# Mutating a minibinder against the molybdopterin synthase catalytic subunit

The binder covers a patch of helix, strand and loop on the catalytic subunit of molybdopterin synthase from Sulfurihydrogenibium. This surface offers aromatic rings from tryptophan and tyrosine, acidic glutamates, and accessible backbone at the end of a helix.

Target sequence: MIPQVYIGENWFSLDEVFNSYKNPLCGGVDIFIGVARSAPEDGDVEELHYEAYVSMAEKVINEIIQEAKEKFNIHHCVVHHRTGVVPVGVPSFLVVVWAGHRQEAFTGCRYVVDNVKARAPIWKKEVFKSGKSQWKES

Starting binder, 89 residues: MKVKELAKENGLDPDNFTLFVKQWEDDNGEVNFLAALRSDGKFFFFLEDDFGIKLNEELKGLSKEEKVKVLAKKLGIKESEIVFVKSKI

Folding the sequences together gives this model.
């Protein structure tokens, strides 16, 4: 069974997540995937290490989902975040929002993505090809 | 109660920890904070009352660097022990 909120080392396929909720009233689904990247401005990042205060992160994320339901009239939202080692090119963060129409799906998804990144106690450490590492501060 | 004392009371190394702080601005334009102490793969959540610090009042109007300095001084820890994350919403 696909959990609505999941923070851990597992990763569920997009097909499984998408099929976890079906509602004939929902004509819009928006999906955001956060992927570990290495761009020139980031330096030679090889992988990310994510750590989370899991119980608190689940609480905060559930609050954010409820806020999005009230503010943007979305029907359902799945939020998954990977913890542990995430190599460059590998997804770490997933938000899926089901709504009646695309506008609510877009606004609800944006709200959830932005607020999870800002508020949830999930931190990433950049690990460079040099062997150095540092916690990402912004 | 100081952060190092809290770490020690919970059986953690008072000289090997990280204080994570997140700052964000909500829809009403109010600045919010979350703080968590991490040591040895474990997290402990702070309540502002545990340290007598009103984060939104003490840090108002300061740069990120200034906020880290104030927190380090108020909590009796090193600036290098703080990871401060500021987010734009």
């Amino acid at each position: 069974m696909i959990p609505q909120v999941y923070i851990g080392e597992n990763w569920f396929s997009l097909d499984e997540v998408f099929n976890s909720y079906k509602n004939p009233l929902c004509g819009g689904v928006d999906i955001f995937i956060g992927v570990a990247r290495s761009a020139p401005e980031d330096g030679d990042v090889e992988e990310l290490h994510y750590e989370a205060y899991v119980s608190m992160a689940e609480k905060v994320i559930n609050e954010i989902i409820q806020e999005a339901k009230e503010k943007f009239n979305i029907h359902h939202c799945v939020v998954h975040h990977r913890t542990g080692v995430v190599p460059v090119g590998v997804p770490s963060f997933l938000v899926v929002v089901w709504a009646g129409h695309r506008q609510e799906a877009f606004t609800g998804c944006r709200y959830v993505v932005d607020n999870v990144k800002a508020r949830a106690p999930i931190w990433k450490k950049e690990v460079f090809k040099s062997g150095k590492s540092q916690w990402k501060e912004s | 109660m100081k952060v190092k004392e809290l770490a020690k009371e919970n059986g953690l190394d008072p000289d090997n920890f990280t204080l994570f702080v997140k700052q964000w601005e909500d829809d009403n334009g109010e600045v919010n904070f979350l703080a968590a102490l991490r040591s040895d793969g474990k997290f402990f959540f702070f309540l502002e009352d545990d340290f007598g610090i009103k984060l939104n009042e003490e840090l108002k109007g300061l740069s990120k660097e200034e906020k880290v300095k104030v927190l380090a001084k108020k909590l009796g820890i090193k600036e290098s022990e703080i990871v401060f994350v500021k987010s734009k919403i």

All structures and binding outcomes here come from computation, not from measurement.

The binder's first strand lays Phe20 against target Trp123 and Trp135, while its Lys22 hydrogen-bonds to the backbone of target Lys117 and Ala120. A binder loop covers target Tyr53, and the third strand runs past target Trp135, Glu137 and Ala118. Mutations always refer to the binder, and each mutant is made from and compared with the incumbent, the best design so far.

## K64I

Lys64, in the binder's third helix, forms a salt bridge with target Glu137. With isoleucine there, predicted binding is weaker, and the starting design remains the incumbent. The mutant cannot be placed reliably on the target, but losing the charge pair is a plausible cause.

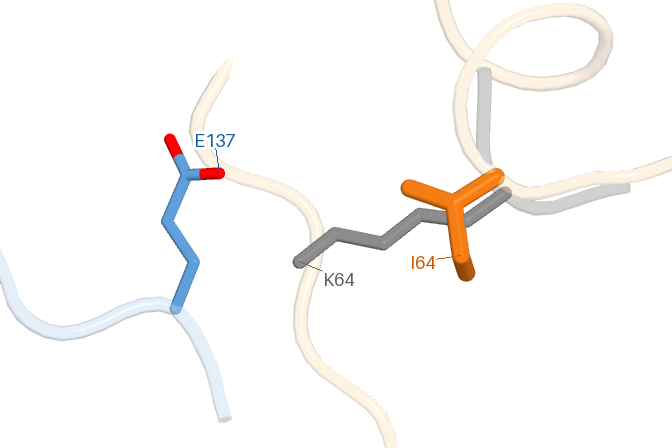
K64I overlaid on the earlier pose near target Glu137, with the old side chain gray, the new one orange and the target blue. In every panel, a dashed line is a polar contact in that particular model; the text goes by what most predictions agree on, which may be fewer bonds.

## L34I

Leu34, on the second strand, rests against target Pro121. Predicted affinity rises, and this mutant becomes the incumbent. Ile34 touches the same proline, so the contacts do not explain the gain. Branching at the beta carbon generally suits strands and may help here.

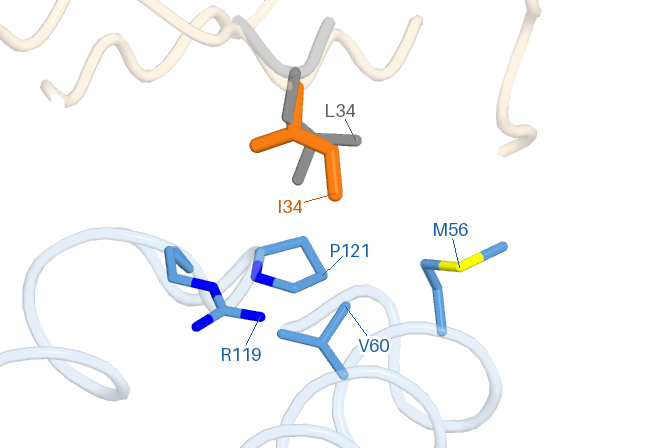
L34I among target Met56, Val60, Arg119 and Pro121.

## F43L, F84R and V85W

Loop residue Phe43 contacts target Glu51, Ala52, Tyr53 and Trp123. On the binder's third strand, Phe84 grazes target Glu137 and Val85 lies against it. The combination is computed to be strongly unfavorable and is dropped. No dependable pose emerges. Lost aromatic contact or crowding by the tryptophan could be responsible, but the effects cannot be separated.

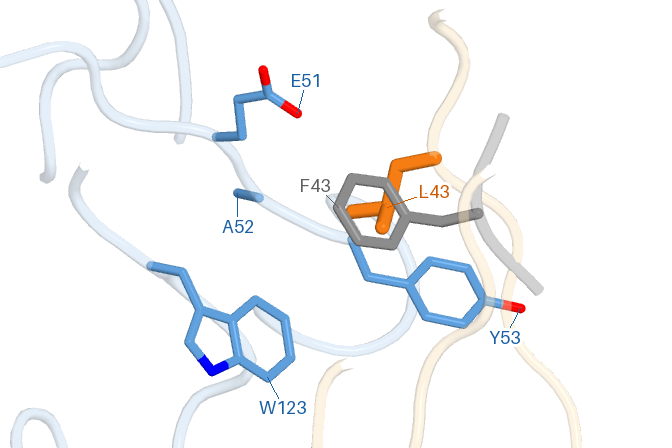
F43L overlaid on the earlier pose, with target Glu51, Ala52, Tyr53 and Trp123.

## F45I, F84G and S87N

Binder Phe45 lies against target Tyr53 and makes a backbone hydrogen bond to it. Phe84 only brushes target Glu137, and Ser87 meets target Ala118. Predicted binding is much weaker, so the incumbent stands. The mutant's placement is uncertain. Glycine may loosen the third strand, though either of the other mutations could contribute.

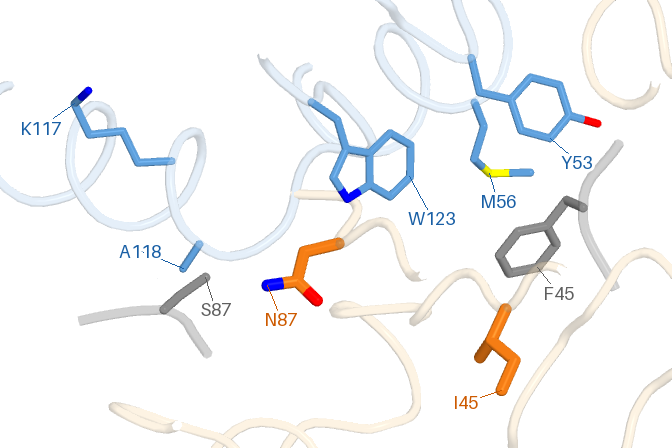
S87N and F45I overlaid on the earlier pose, near target Tyr53, Met56 and Ala118.

## F20V, F84R and K86R

Binder Phe20 touches target Trp123 and Trp135, whereas Phe84 and Lys86 scarcely reach target Glu137. Predicted affinity falls steeply, and none of these mutations is kept. With no trustworthy pose, one can only suspect that valine is too short to cover the tryptophans as the ring does.

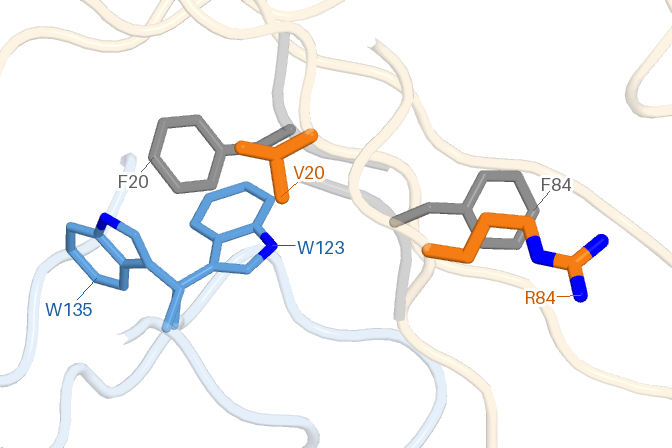
F20V and F84R with target Trp123 and Trp135.

## R38K

Arg38, on the second strand, forms a salt bridge with target Glu51. The swap to lysine is computed to be favorable and joins L34I in the incumbent.

Lys38 keeps the bridge. Elsewhere, binder Val21 gains a backbone hydrogen bond to target Trp123, Val85 reaches that same tryptophan, and Phe20 meets target Glu51, while Lys22 loses its packing against target Ala120. The smaller charged group may let the neighboring strands settle closer.

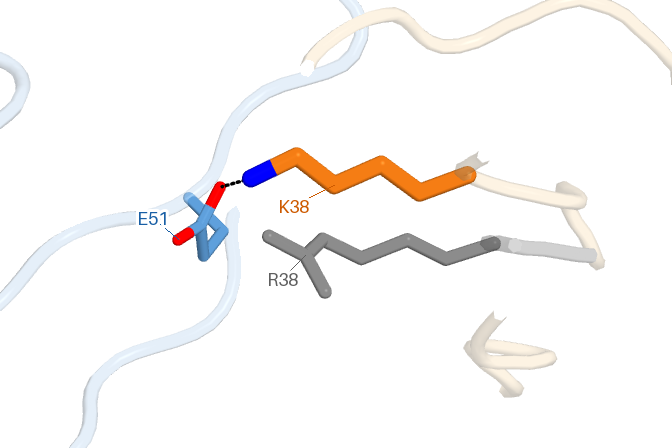
R38K beside target Glu51.

## F43P, F46D and V85I

In the binder loop, Phe43 now touches target Ala52 and Tyr53, and Phe46 touches target Tyr53 and Met56. Val85 contacts target Trp123 and Glu137. Predicted binding is stronger, and all three mutations are carried forward.

Pro43 makes no lasting contact, Asp46 lies against target Tyr53 and hydrogen-bonds to it, and Ile85 additionally reaches target Lys136. Binder Ile34 picks up target Tyr53, and Phe44 picks up target Trp123. Lost are the Lys38 salt bridge, a Lys22 hydrogen bond to the backbone of target Ile122, and the Trp24 contact with target Ala118. The loop seems to rearrange, but this mutant alone cannot show which mutation helps.

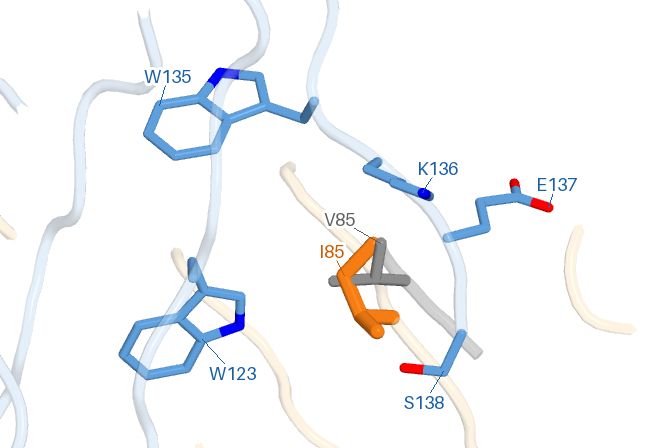
V85I with target Trp123, Trp135, Lys136 and Glu137.

## F45A

In this incumbent, Phe45 has no persistent contact with the target. On trimming it to alanine, predicted affinity falls, so phenylalanine stays. Ala45 makes no steady contact either, but target Tyr53 loses its contact with binder Ile34 and its hydrogen bond to Asp46, even as binder Lys22 and Trp24 regain contacts. The ring may support the loop's shape.

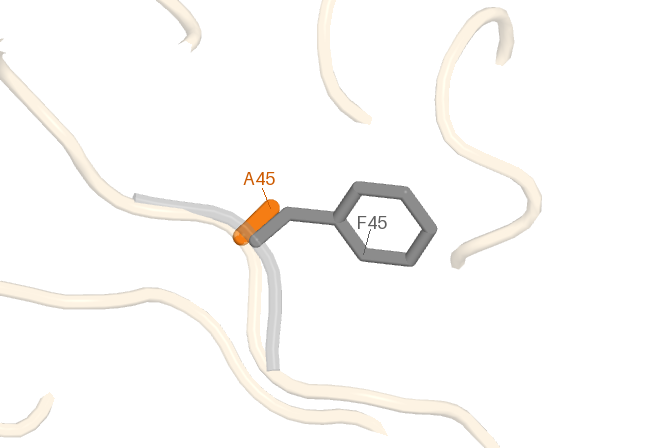
F45A, with no target residue near enough to draw.

## P43F

Pro43 has no steady partner on the target, and this mutation restores the starting residue. Predicted binding is far weaker, and proline is retained. The mutant has no reliable pose. Since phenylalanine contacts the target in earlier incumbents, the value of proline probably depends on its neighbors, perhaps through stiffening the loop that now carries Asp46.

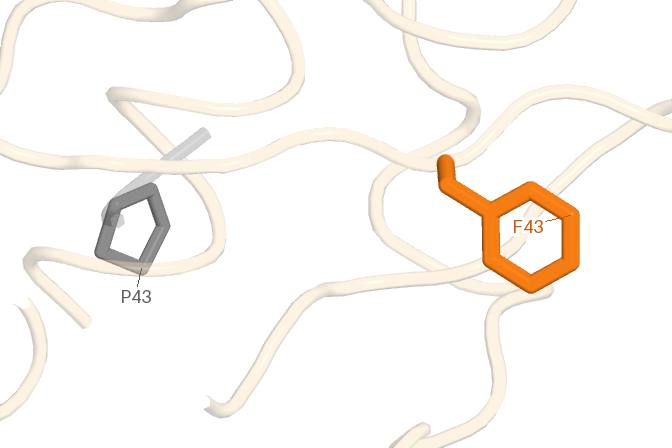
P43F overlaid on the earlier pose, with no target residue in drawing range.

## F20W

Phe20 sits against target Glu51, Trp123 and Trp135. The larger ring is computed to be highly unfavorable and is not adopted. Trp20 keeps the same partners, but binder Val21 loses its hydrogen bond to target Trp123, and target Tyr53 loses the Ile34 contact and Asp46 hydrogen bond. Contacts gained by binder Lys22, Trp24 and Asp27 suggest that the extra bulk shifts the binder on the surface.

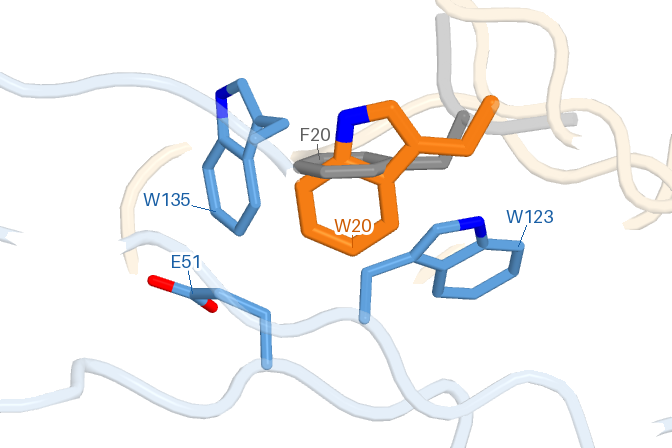
F20W with target Glu51, Trp123 and Trp135.

## N28D, F44Y and V83L

Loop residue Asn28 has no regular target contact, Phe44 covers target Ala52, Tyr53 and Trp123, and third-strand Val83 touches target Trp135. Predicted affinity falls sharply, leaving the incumbent unchanged.

Tyr44 and Leu83 keep those partners, and Asp28 still has none. Tyr44 adds a hydrogen bond to target Glu51, and binder Asp27 pairs with target Lys71. However, the binder loses the Val21 backbone bond, the Phe20 contact with target Glu51 and the Ile34 contact with target Tyr53. The new polar contacts apparently fail to compensate, though no single mutation can be blamed.

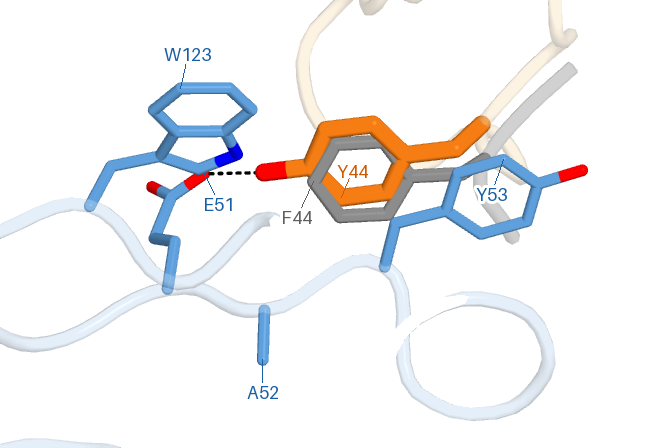
F44Y with target Glu51, Ala52, Tyr53 and Trp123.

## D46F

Asp46 touches and hydrogen-bonds to target Tyr53. Returning to phenylalanine makes predicted binding weaker, so aspartate stays. Phe46 contacts target Met56 instead, and both the binder's Val21 backbone bond and its Ile34 contact with the tyrosine disappear. A hydrogen-bond acceptor appears to suit this loop position better than a hydrophobic ring.

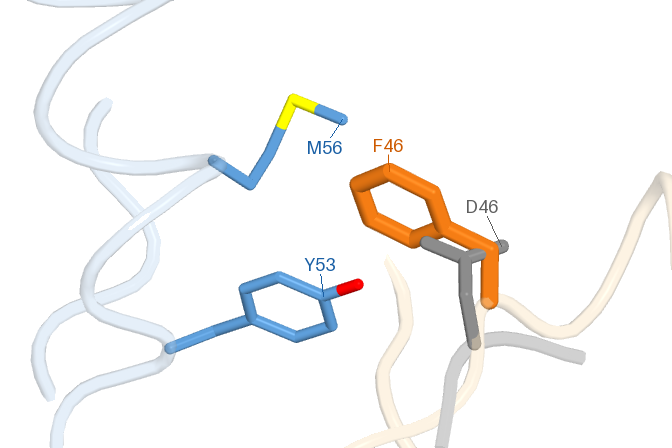
D46F with target Tyr53 and Met56.

## F20A, I85L and K88R

Phe20 contacts target Glu51, Trp123 and Trp135, Ile85 contacts target Trp123, Lys136 and Glu137, and Lys88 skims target Ala118. The set is computed to be very unfavorable and is discarded. No clear binding arrangement results. Removing the Phe20 ring is a likely cause, though it is not tested alone.

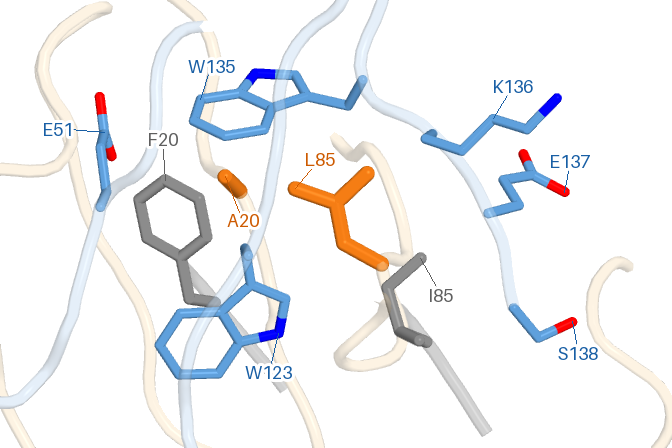
I85L and F20A near target Glu51, Trp123, Trp135 and Glu137.

## F20V, I85S and I89S

Binder Phe20 and Ile85 both touch target Trp123, while the terminal Ile89 lies on target Asn115, Ala118 and Arg119. Predicted binding is again much weaker, and the incumbent holds. The pose is unresolved, but all three mutations remove nonpolar surface, which probably leaves too little to bury against the target.

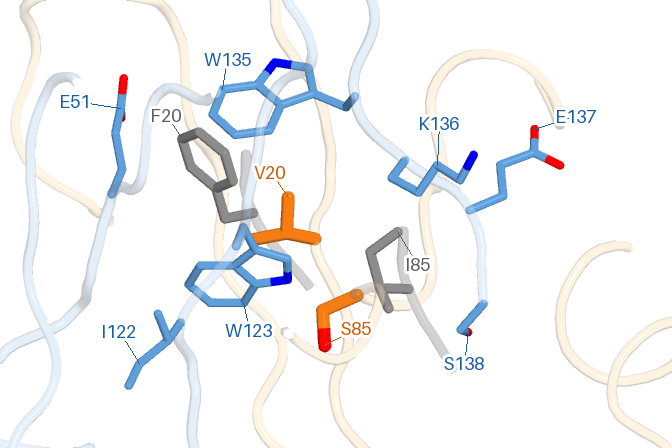
I85S and F20V near target Trp123, Trp135, Lys136 and Glu137.

## K38N

Lys38 now makes only glancing contact with target Glu51. With asparagine, predicted affinity falls a long way, and lysine is kept. Asn38 has no stable target contact, a change too small to explain the result. Longer-range attraction to the glutamate may matter, since both arginine and lysine could supply it.

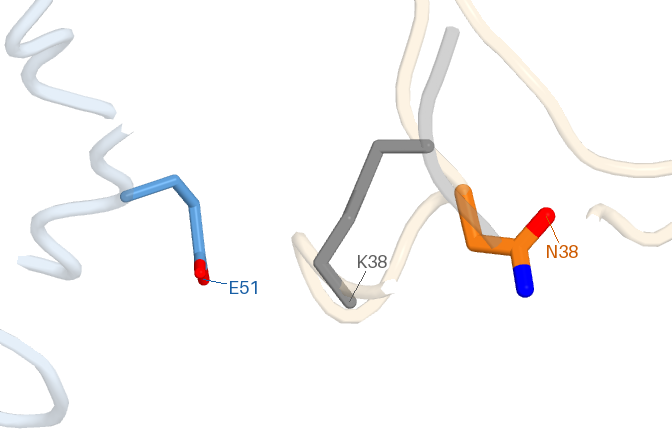
K38N near target Glu51.

## V21W

Val21, on the first strand, makes a backbone hydrogen bond to target Trp123. Tryptophan here is computed to be strongly unfavorable, so valine remains. The bond survives, and only the contact between binder Lys22 and target Trp123 is lost. That hardly accounts for so large an effect, though the bulky ring might disturb the binder's own packing.

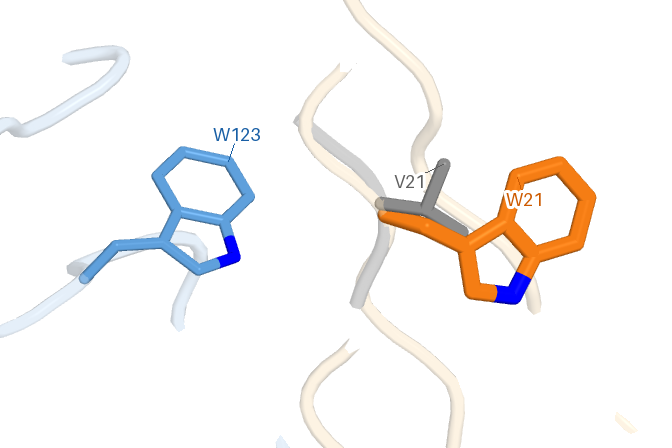
V21W beside target Trp123.

## K22R, D46F and I85V

Lys22 hydrogen-bonds to the backbone of target Lys117 and Ala120 and lies along target Arg119 and Trp123. Asp46 bonds to target Tyr53, and Ile85 touches target Trp123, Lys136 and Glu137. Predicted binding is far weaker, and the mutant is set aside. It has no credible pose. D46F alone carries a smaller predicted penalty, so the other mutations probably add to it, perhaps because arginine's broad tip fits poorly against the target backbone.

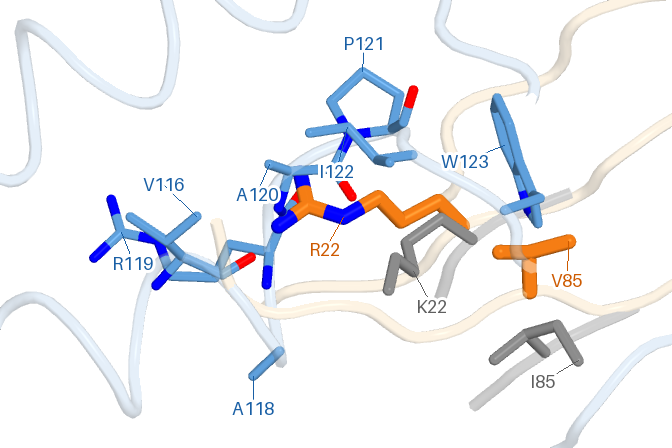
K22R and I85V overlaid on the earlier pose, near target Arg119, Ala120 and Trp123.

## The final incumbent

The best design is the F43P, F46D and V85I mutant, which also carries L34I and R38K. Its predicted binding is far stronger than that of the start, and its interface is modelled with confidence.

Final sequence: MKVKELAKENGLDPDNFTLFVKQWEDDNGEVNFIAALKSDGKPFFDLEDDFGIKLNEELKGLSKEEKVKVLAKKLGIKESEIVFIKSKI

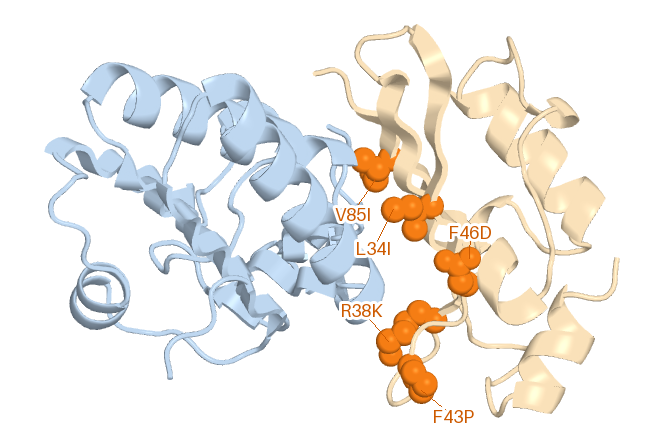
The final complex, with the target pale blue, the binder pale orange and side chains that differ from the start as orange spheres.

## What this target wants from a binder

The predictions favor closely fitted hydrophobic cover over target Trp123 and Trp135, supplied by binder Phe20, Phe44, Val83 and Ile85, alongside a backbone hydrogen bond from Val21. Phenylalanine is preferred at position 20: tryptophan fares badly alone, as do valine and alanine within combinations.

Around the target helix ending at Arg119, the favored binder uses Lys22 for hydrogen bonds to the backbone, with Trp24, Ser87 and Ile89 packed nearby. Target Tyr53 is met by binder Ile34, Ala36, Phe44 and the hydrogen-bond acceptor Asp46. The predictions also favor Pro43, Phe45 and Lys38 in the binder, although these make little direct contact.

They argue against extra bulk at binder positions 20 and 21, removing the positive charge at 38 or 64, restoring phenylalanine at 43 or 46 in the final loop, and shrinking several hydrophobic interface residues at once.